The surface this antibody Fv covers is made of a long helix, a neighbouring stretch of strands and the loops around them, with small hydrophobic residues set among many charged ones. It belongs to a HicB-like antitoxin domain-containing protein from Candidatus Dependentiae. Every structure and outcome here is a computed prediction, and none has been measured.

Target sequence: MKNKNLKYYLDLPWTYILQEDIDNKGKKIYILSVNELPGVKTDAYSREEAFEEIKDALRAAIELYIKMGDRIPEPKKMSAKKFKGNITYRTTQERHNQLADEAKKRKIPINKLIDEIIGNALSTSNYHNIKRK

Starting binder: VH: EVKLVESGGGLVKPGGSLKLSCTASGISFNDFWMSWVRQIPEKRLEWVASIFDDGRTIYPDSVKGRFTISRDNVRNILYLQMSSLRSEDTALYYCARNFSLRYWGQGTLVTVSS VL: DIVMTQAAFSNPVTLGTSASISCRSTKSLYSGDYIVYLYWYLQKPGQSPQLLIYQGSKRFSGVPDRFSSSGSGTDFTLRISRVEAEDVGVYYCAQGLVLLLTFGGGTKLEIK

In silico complex, binder last:
């Protein structure tokens, strides 16, 4: 596994959230944050300035996390923007027949059966909500 | 308009303690980087504490173990708890927001003197 | 640690002329992403510091275009064309490459 350095993290496809708000004097203000790193947040009275300033905040936060040895949440791959739950499953004819027969027996759609089987398997692995010290 | 107002400064003896407050208005400061910066009598600026949204904090060695930054997101108040104060801690203390320190308060004076 | 060095005083300047304020860092402030993590602040008499320049040369919102910053990775200059009376104060440079901003000692600009 390669050492993940500052450049690695800065090149990740972070998700930026821009919010418009009004300050207490009625002036429009822009709030920009990084979805995966909520503490990386800034505000400005123009969108351009907010975007430039968030780069400083992001770099500083990542350097801090690396220095402290913290785990840094990573954004998902570009191909994983919003998963809609559509998965292409390719398998053998035999396995497909087994799934179809079991789905018919349980009177549920085959995709619901597959989801149940996968859900059970994921709940018995370290993938699911198992904390580390 | 984003506005920061510090309070709680005053005269304290060496070894004493003091808690500074900074009230933010304009917009909520939830999830923003908040910092304390002090200006020493030589007019030097020194960053002394920062706090992130998740409660993580960072301090320079000069104040580490003696100063604690914290915040109350409900009231929009940033705190600096100072203990074991020394004469070299005498300064005007500013609170500031964002990494680039684009918003500054007017400062509150802390004097540590026998 | 990165040390930022400034002269304590600039030469006094005549209103309407140009002024330059120098800043030097002990390490290059360039990152691998070609951003220069240099900041300039102005503290006018009796006021708190205010941000002028960020990321090496970008003017903060509301800062007049007569302020500019240039330099190499360790040597930086804030230039003020057509100095005005309200430009009087102490100018600080700061590095943001390494966490916890480190400030220079400040340079006082005086009008002749």
């Amino acid at each position: 596994m390669k050492n993940k350095n500052l450049k690695y993290y800065l090149d990740l496809p972070w998700t930026y959230i821009l919010q418009e708000d009004i300050d207490n004097k009625g002036k429009k203000i822009y709030i920009l944050s990084v979805n995966e790193l909520p503490g990386v947040k800034t505000d400005a009275y123009s969108r351009e300035e907010a975007f430039e300033e968030i780069k400083d905040a992001l770099r500083a936060a990542i350097e801090l996390y690396i220095k402290m040895g913290d785990r840094i949440p990573e954004p998902k791959k570009m191909s994983a923007k919003k998963f809609k739950g559509n998965i292409t499953y390719r398998t053998t004819q035999e396995r497909h027949n087994q799934l179809a027969d079991e789905a018919k027996k349980r009177k549920i759609p085959i995709n619901k059966l597959i989801d149940e089987i996968i859900g059970n398997a994921l709940s018995t692995s370290n993938y699911h909500n198992i904390k580390r010290k | 308009e984003v506005k920061l107002v510090e309070s709680g400064g005053g005269l304290v003896k060496p070894g004493g303690s003091l808690k500074l407050s900074c009230t933010a208005s304009g917009i909520s400061f939830n999830d923003f980087w908040m910092s304390w910066v002090r200006q020493i009598p030589e007019k030097r600026l020194e960053w002394v504490a920062s706090i992130f949204d998740d409660g993580r904090t960072i301090y320079p060695d000069s104040v580490k173990g003696r100063f604690t930054i914290s915040r109350d997101n409900v009231r929009n108040i940033l705190y600096l708890q100072m203990s074991s104060l020394r004469s070299e801690d005498t300064a005007l203390y500013y609170c500031a927001r964002n990494f680039s320190l684009r918003y500054w308060g007017q400062g509150t004076l802390v004097t540590v003197s026998s | 640690d990165i040390v930022m060095t400034q002269a304590a005083f600039s030469n006094p300047v005549t209103l309407g002329t140009s002024a330059s304020i120098s800043c030097r860092s002990t390490k290059s402030l360039y990152s691998g992403d070609y951003i220069v993590y240099l900041y300039w602040y102005l503290q006018k008499p009796g006021q708190s510091p205010q941000l002028l320049i960020y990321q090496g040369s970008k003017r903060f919102s509301g800062v007049p275009d007569r302020f500019s910053s240039s330099g190499s990775g360790t040597d930086f200059t804030l230039r003020i064309s057509r100095v005005e009376a309200e430009d009087v104060g102490v100018y600080y440079c700061a590095q943001g490459l390494v966490l916890l901003l480190t400030f220079g000692g400040g340079t006082k600009l005086e009008i002749k």

Numbering runs sequentially along each chain. Binder residues are marked VH or VL, and all others are the target's.

## Trial 1: VH 32 and 103

VH phenylalanine 32 changes to histidine, and VH tyrosine 103 to aspartate. The phenylalanine rests on strand residues Lys41, Thr42 and Asp43, and the tyrosine hydrogen-bonds to Asp43. As long as this pair is included, the binder is predicted to underperform the starting design. No reliable pose emerges. A new carboxylate near Asp43 could be repelled, but either substitution may be responsible.

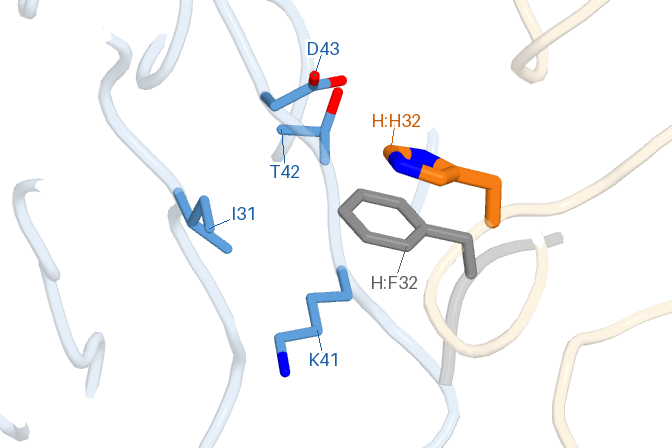
VH phenylalanine 32 to histidine beside Lys41, Thr42 and Asp43, with the old side chain gray, the new one orange and target residues blue. Here and below, any dashes link polar atoms that lie close in one sampled model; a bond that most other predictions lack is treated as absent in the text.

## Trial 2: VL 61

VL serine 61, whose backbone hydrogen-bonds to Glu49, becomes leucine. With this substitution, predicted binding stays put. The variant's placement is uncertain, though a bond made through the backbone plausibly asks little of the side chain.

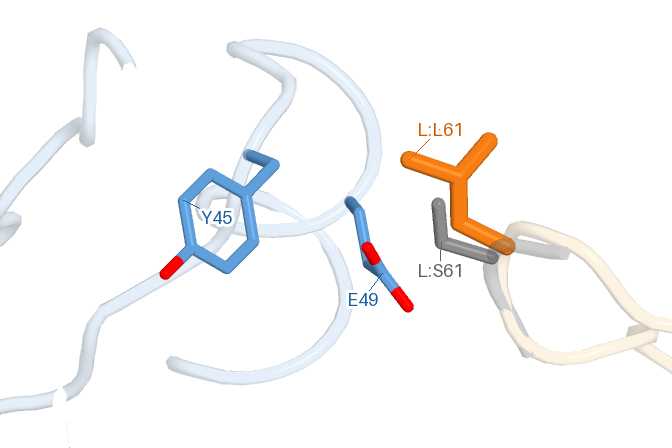
VL serine 61 to leucine near Tyr45 and Glu49, with the variant laid onto the earlier pose.

## Trial 3: VH 32 and 33

VH phenylalanine 32, on the strand, becomes tryptophan, while VH tryptophan 33, which lies against Ala60 and Ala61 of the long helix, becomes glutamine. Predicted affinity after the pair is reduced. The complex cannot be placed with confidence. Crowding at the strand and a polar amide over the alanines are both possible causes.

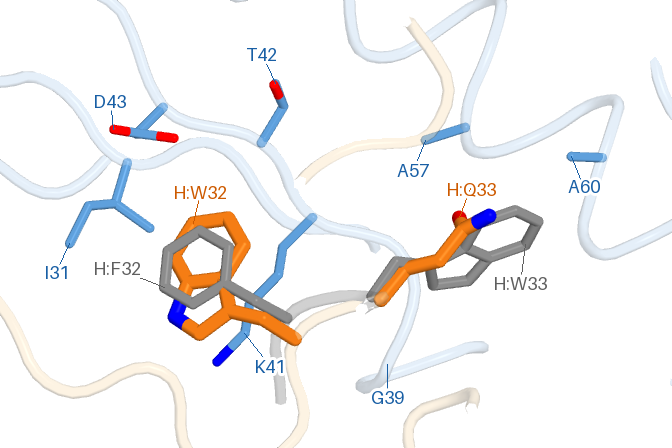
VH phenylalanine 32 to tryptophan and tryptophan 33 to glutamine, with Lys41, Thr42, Asp43, Ala57 and Ala60.

## Trial 4: VH 33 and 56

VH tryptophan 33 changes to valine, and VH arginine 56 to glycine. The former covers Ala60 and Ala61, and the latter leans on Tyr65 and forms a salt bridge with Asp70. This yields a binder expected to grip the target less firmly than the best design so far. There is no dependable pose to inspect. Glycine can supply neither packing nor charge, a likely cost that cannot be separated from the valine's effect.

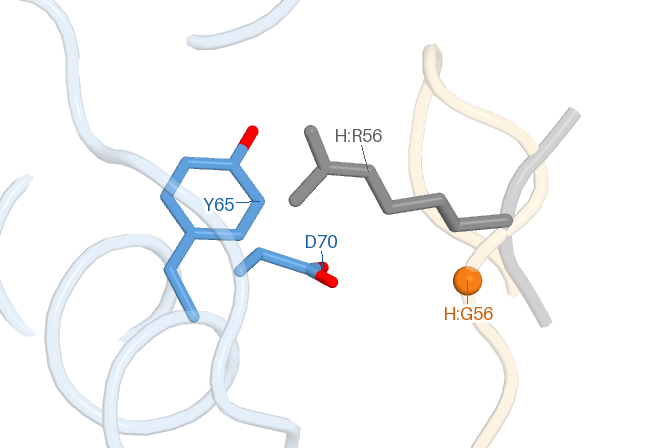
VH arginine 56 to glycine, with Tyr65 and Asp70.

## Trial 5: VL 58

VL lysine 58, which packs against Glu52 and pairs with its charge, becomes arginine. Engineered into the best design so far, the substitution preserves predicted binding. Arginine keeps the salt bridge but comes close to the like charge of Lys55, and VH Asp31 slips off Lys41. Either cation seems to serve Glu52.

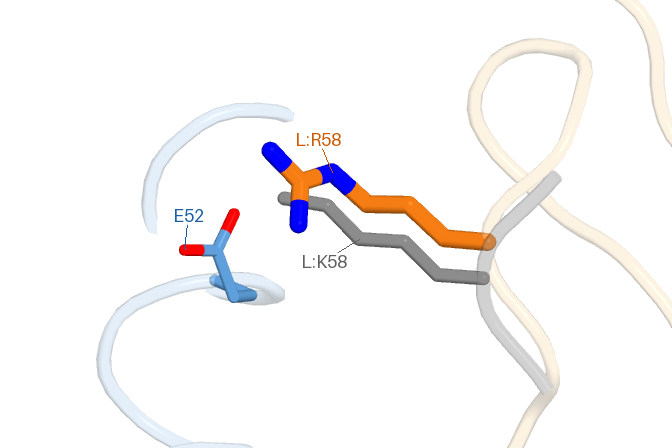
VL lysine 58 to arginine, with Glu52.

## Trial 6: VH 53

VH aspartate 53 becomes valine. The aspartate touches Pro38 and Gly39 and hydrogen-bonds to the Gly39 backbone. With valine included, the binder is expected to track the best design so far closely. Valine still lies against Gly39, while VH Arg102 trades its contacts with Asp43 and Ala44 for a salt bridge to Glu49. The aspartate's hydrogen bond appears dispensable.

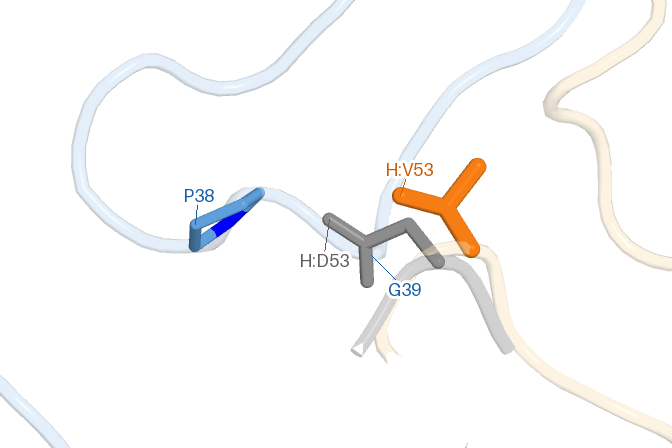
VH aspartate 53 to valine, with Pro38 and Gly39.

## Trial 7: VH 26

VH glycine 26, joined to Asn24 by a backbone-to-backbone hydrogen bond, becomes aspartate. When this change is made, modelled binding goes down. No trustworthy pose shows why. Glycine may permit a loop conformation that aspartate strains, or the charge may be unwelcome near Asp23.

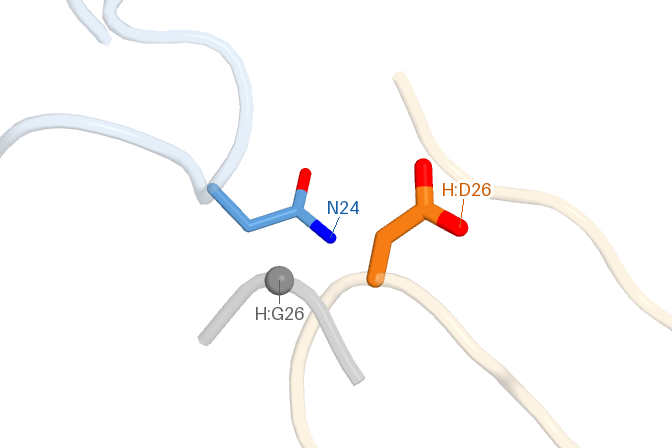
VH glycine 26 to aspartate, with Asn24.

## Trial 8: VH 32 and 33

VH phenylalanine 32 changes to serine, and VH tryptophan 33 to isoleucine, replacing the rings over Lys41 to Asp43 and over Ala60 and Ala61. Predicted affinity is essentially unchanged. Serine only grazes the strand, isoleucine settles against Ala57, and hydrogen bonds to Gly39 and Asp43 disappear elsewhere. The contacts do not explain this tolerance, but it suggests that neither ring is indispensable. The starting design remains the best so far.

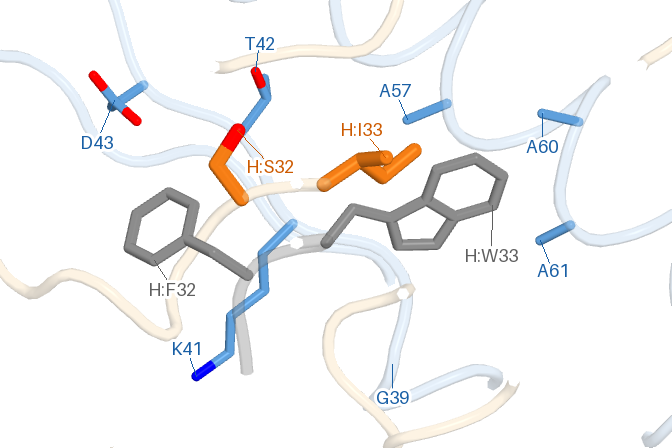
VH phenylalanine 32 to serine and tryptophan 33 to isoleucine, with Lys41, Thr42, Asp43, Ala57, Ala60 and Ala61.

## Trial 9: VH 53 and 98

VH aspartate 53 becomes alanine, and VH asparagine 98 becomes aspartate. The first hydrogen-bonds to the Gly39 backbone, the second to Thr42 and Asp43. Together they yield a binder predicted to grip the target far more firmly, and both are carried forward.

VH Ala53 touches Gly39, and VH Phe52 now does too. VH Asp98 sits near the like charge of Asp43, ordinarily a penalty, yet VH Arg102 gains a hydrogen bond to Thr42 and a salt bridge to Asp43. The new carboxylate may help position that arginine, and the small alanine may let its loop approach the target. Neither substitution is tested alone, so the credit belongs to the pair.

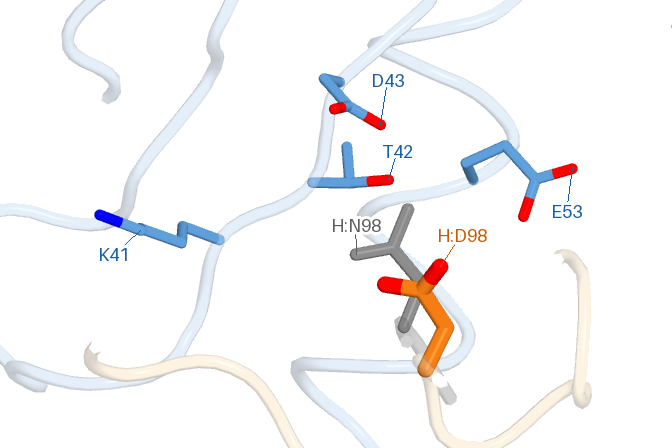
VH asparagine 98 to aspartate, with Lys41, Thr42, Asp43 and Glu53.

## Trial 10: VL 33

VL aspartate 33, which now lies against Leu10 in a helix near the target's N-terminus, becomes threonine. In the best design so far, this substitution loosens predicted binding. Threonine scarcely reaches Leu10. Elsewhere, VH Glu1 loses a salt bridge with Lys25 and VH Phe99 meets Arg59. The weakened Leu10 contact may account for the decline, although lost charge could also matter.

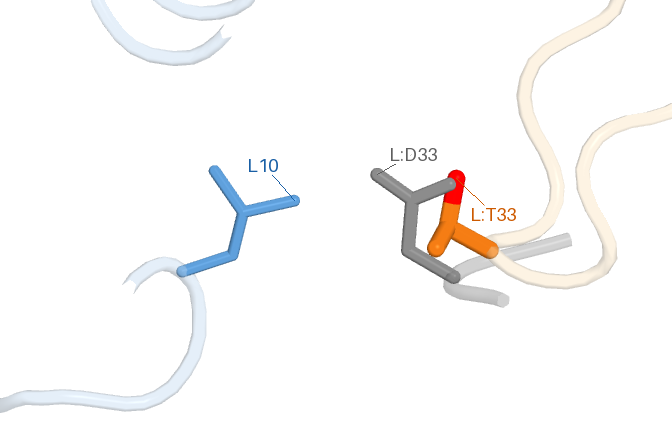
VL aspartate 33 to threonine, with Leu10.

## Trial 11: VH 31 and 56

VH aspartate 31 changes to alanine, and VH arginine 56 to lysine. By now the aspartate only brushes Gly39 and Lys41, whereas the arginine lies along Leu64, Tyr65 and Met68 and pairs with Asp70. As long as both changes are included, the binder is predicted to outbind the best design so far, so both are kept.

Alanine packs against Lys41, and lysine retains the arginine's contacts. A hydrocarbon stem ending in a positive charge suits a hydrophobic patch bordered by an acid. Dropping a poorly engaged carboxylate may also save the cost of stripping away its water, but the two effects are not separated.

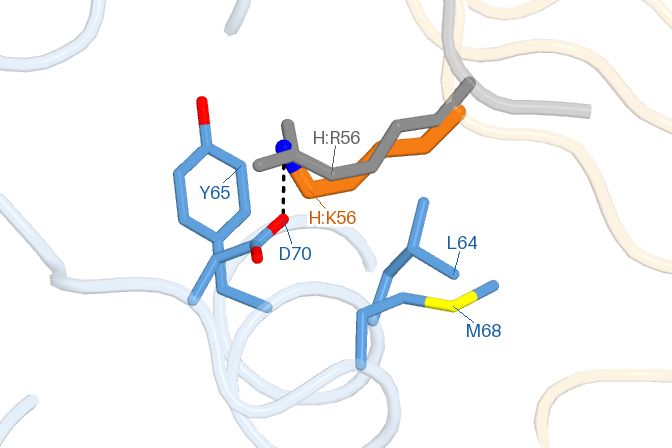
VH arginine 56 to lysine, with Leu64, Tyr65, Met68 and Asp70.

## Trial 12: VL 32

VL glycine 32, which has no lasting contact with the target, becomes valine. With this substitution, predicted binding goes up, and the valine is carried forward. It reaches Leu6 and Lys7, on the same helix as Leu10. The gain probably comes from burying a branched nonpolar side chain against the leucine and the lysine's hydrocarbon stem.

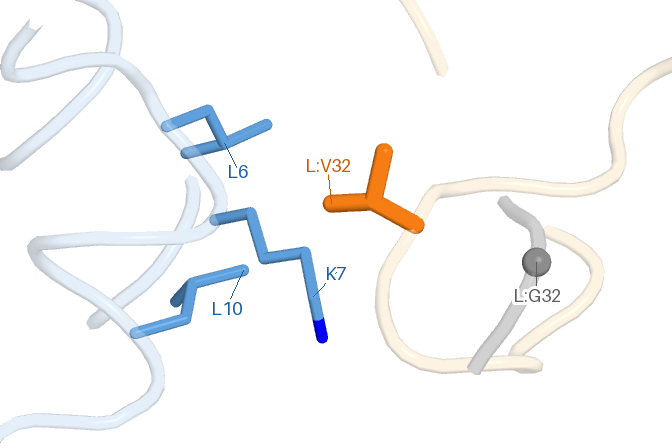
VL glycine 32 to valine near Leu6, Lys7 and Leu10, with the old binder laid onto the new pose.

## Trial 13: VL 99

VL leucine 99, nestled against Ala60, Glu63 and Leu64, becomes alanine. Computed affinity after the change is reduced. Alanine makes no steady contact, and although VH Ile58 now touches Leu64, that apparently fails to compensate. A methyl group seems too short to cover this face of the long helix.

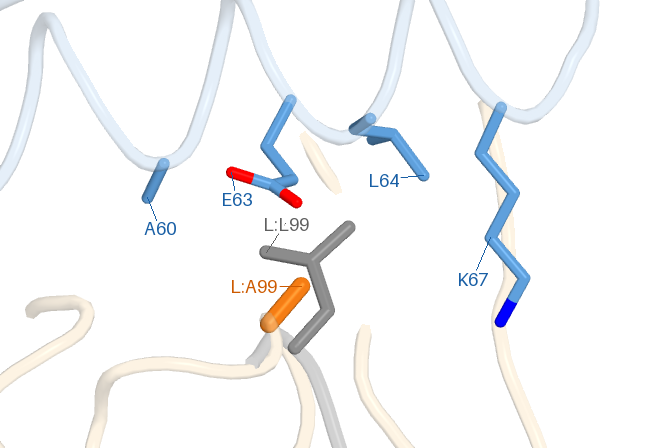
VL leucine 99 to alanine, with Ala60, Glu63, Leu64 and Lys67.

## Trial 14: VL 98 and 99

VL valine 98 changes to threonine, and VL leucine 99 to alanine. The valine has no regular partner, while the leucine covers Ala60, Glu63 and Leu64. The resulting binder is expected to grip less firmly than the best design so far. Threonine merely skims Arg59 and Glu63, and alanine again falls short of the helix. Since alanine alone is unfavorable, it is the likely cause.

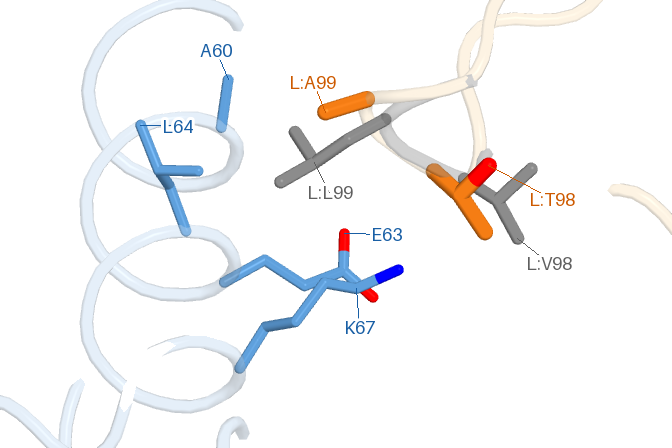
VL valine 98 to threonine and leucine 99 to alanine, with Ala60, Glu63, Leu64 and Lys67.

## Trial 15: VL 36

VL valine 36, which makes no sustained contact with the target, becomes threonine. The substitution preserves modelled binding. Threonine finds no partner either, and the backbone bond from VL Ser61 to Glu49 lapses. A side chain of similar shape, away from the target, probably changes little.

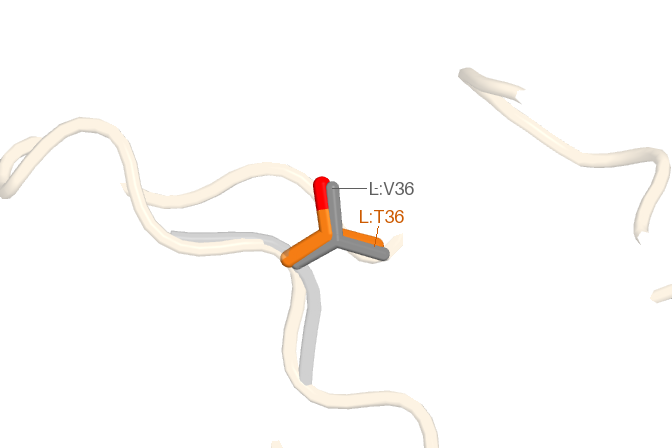
VL valine 36 to threonine, with no target residue close enough to draw.

## Trial 16: VH 58 and VL 98

VH isoleucine 58, which rests against Lys67, becomes asparagine, and the unengaged VL valine 98 becomes threonine. With both included, the binder is predicted to track the best design so far closely, and neither is kept. Asparagine hydrogen-bonds to Lys67, while threonine stays clear of the target. Lysine offers a nonpolar stem and a polar tip, so the exchange may be an even one.

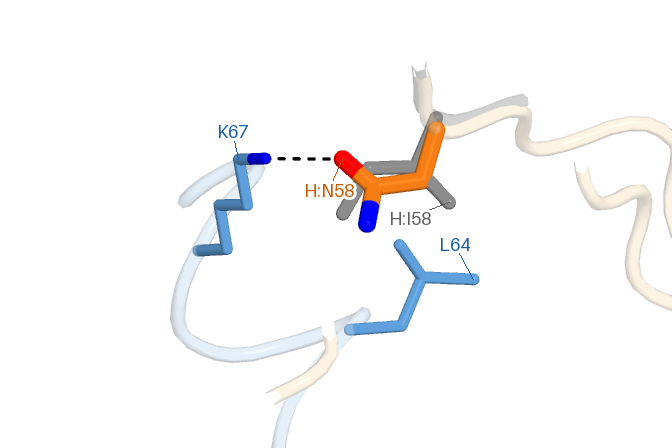
VH isoleucine 58 to asparagine, with Leu64 and Lys67.

## Trial 17: VH 31 and 52

VH alanine 31 returns to aspartate, and VH phenylalanine 52 becomes leucine. The alanine at this stage is just within reach of Gly39, while the phenylalanine spans Gly39, Val40, Ala61, Leu64 and Tyr65. When both changes are made, predicted binding goes down. Aspartate forms a salt bridge with Lys41, and VH Asp98 again lies close to Asp43. Leucine keeps the helix contacts but loses Gly39 and Val40. Its shorter span is a plausible cause, though the restored charge may contribute.

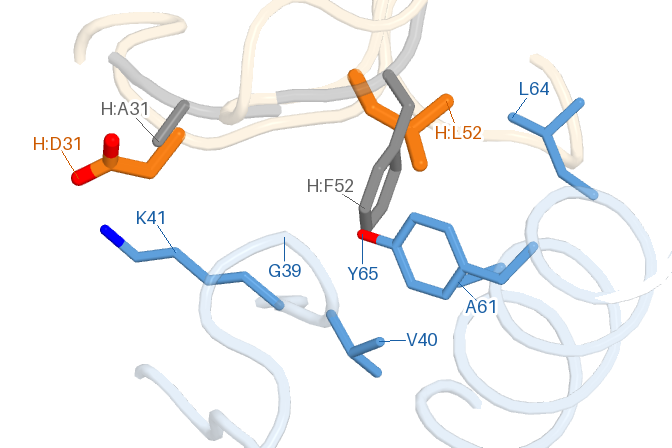
VH alanine 31 to aspartate and phenylalanine 52 to leucine, with Gly39, Val40, Lys41, Ala61, Leu64 and Tyr65.

## What the target asks of a binder

The best design overall comes from trial 12. It carries VH Ala31, Ala53, Lys56 and Asp98 with VL Val32, and is predicted to bind far better than the start, in a confidently modelled complex.

Final binder: VH: EVKLVESGGGLVKPGGSLKLSCTASGISFNAFWMSWVRQIPEKRLEWVASIFADGKTIYPDSVKGRFTISRDNVRNILYLQMSSLRSEDTALYYCARDFSLRYWGQGTLVTVSS VL: DIVMTQAAFSNPVTLGTSASISCRSTKSLYSVDYIVYLYWYLQKPGQSPQLLIYQGSKRFSGVPDRFSSSGSGTDFTLRISRVEAEDVGVYYCAQGLVLLLTFGGGTKLEIK

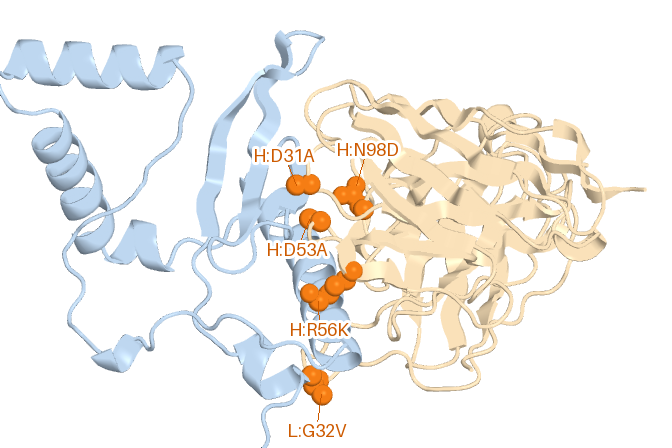
The whole final complex, with the target pale blue, the binder pale orange and side chains that differ from the start as orange spheres.

The predictions favor nonpolar side chains with enough reach: leucine at VL 99 over Ala60 and Leu64, valine at VL 32 against Leu6 and Lys7, and probably phenylalanine at VH 52 between helix and loop. They also favor alanines at VH 31 and 53 and aspartate at VH 98, though only in the pairings tried.

Positive side chains meet the target's acids in the model: VH Lys56 at Asp70, VH Arg97 and Arg102 at Asp43, VH Arg102 also at Glu53, and lysine or arginine at VL 58 for Glu52. VL Tyr39 and Gln55, never varied, hydrogen-bond to Asp56.

The predictions argue against shortening VL Leu99, replacing VL Asp33 with threonine or putting aspartate at VH 26. Changes involving VH Phe32 and Trp33 bring no predicted gain and usually a loss, so those rings are best left in place.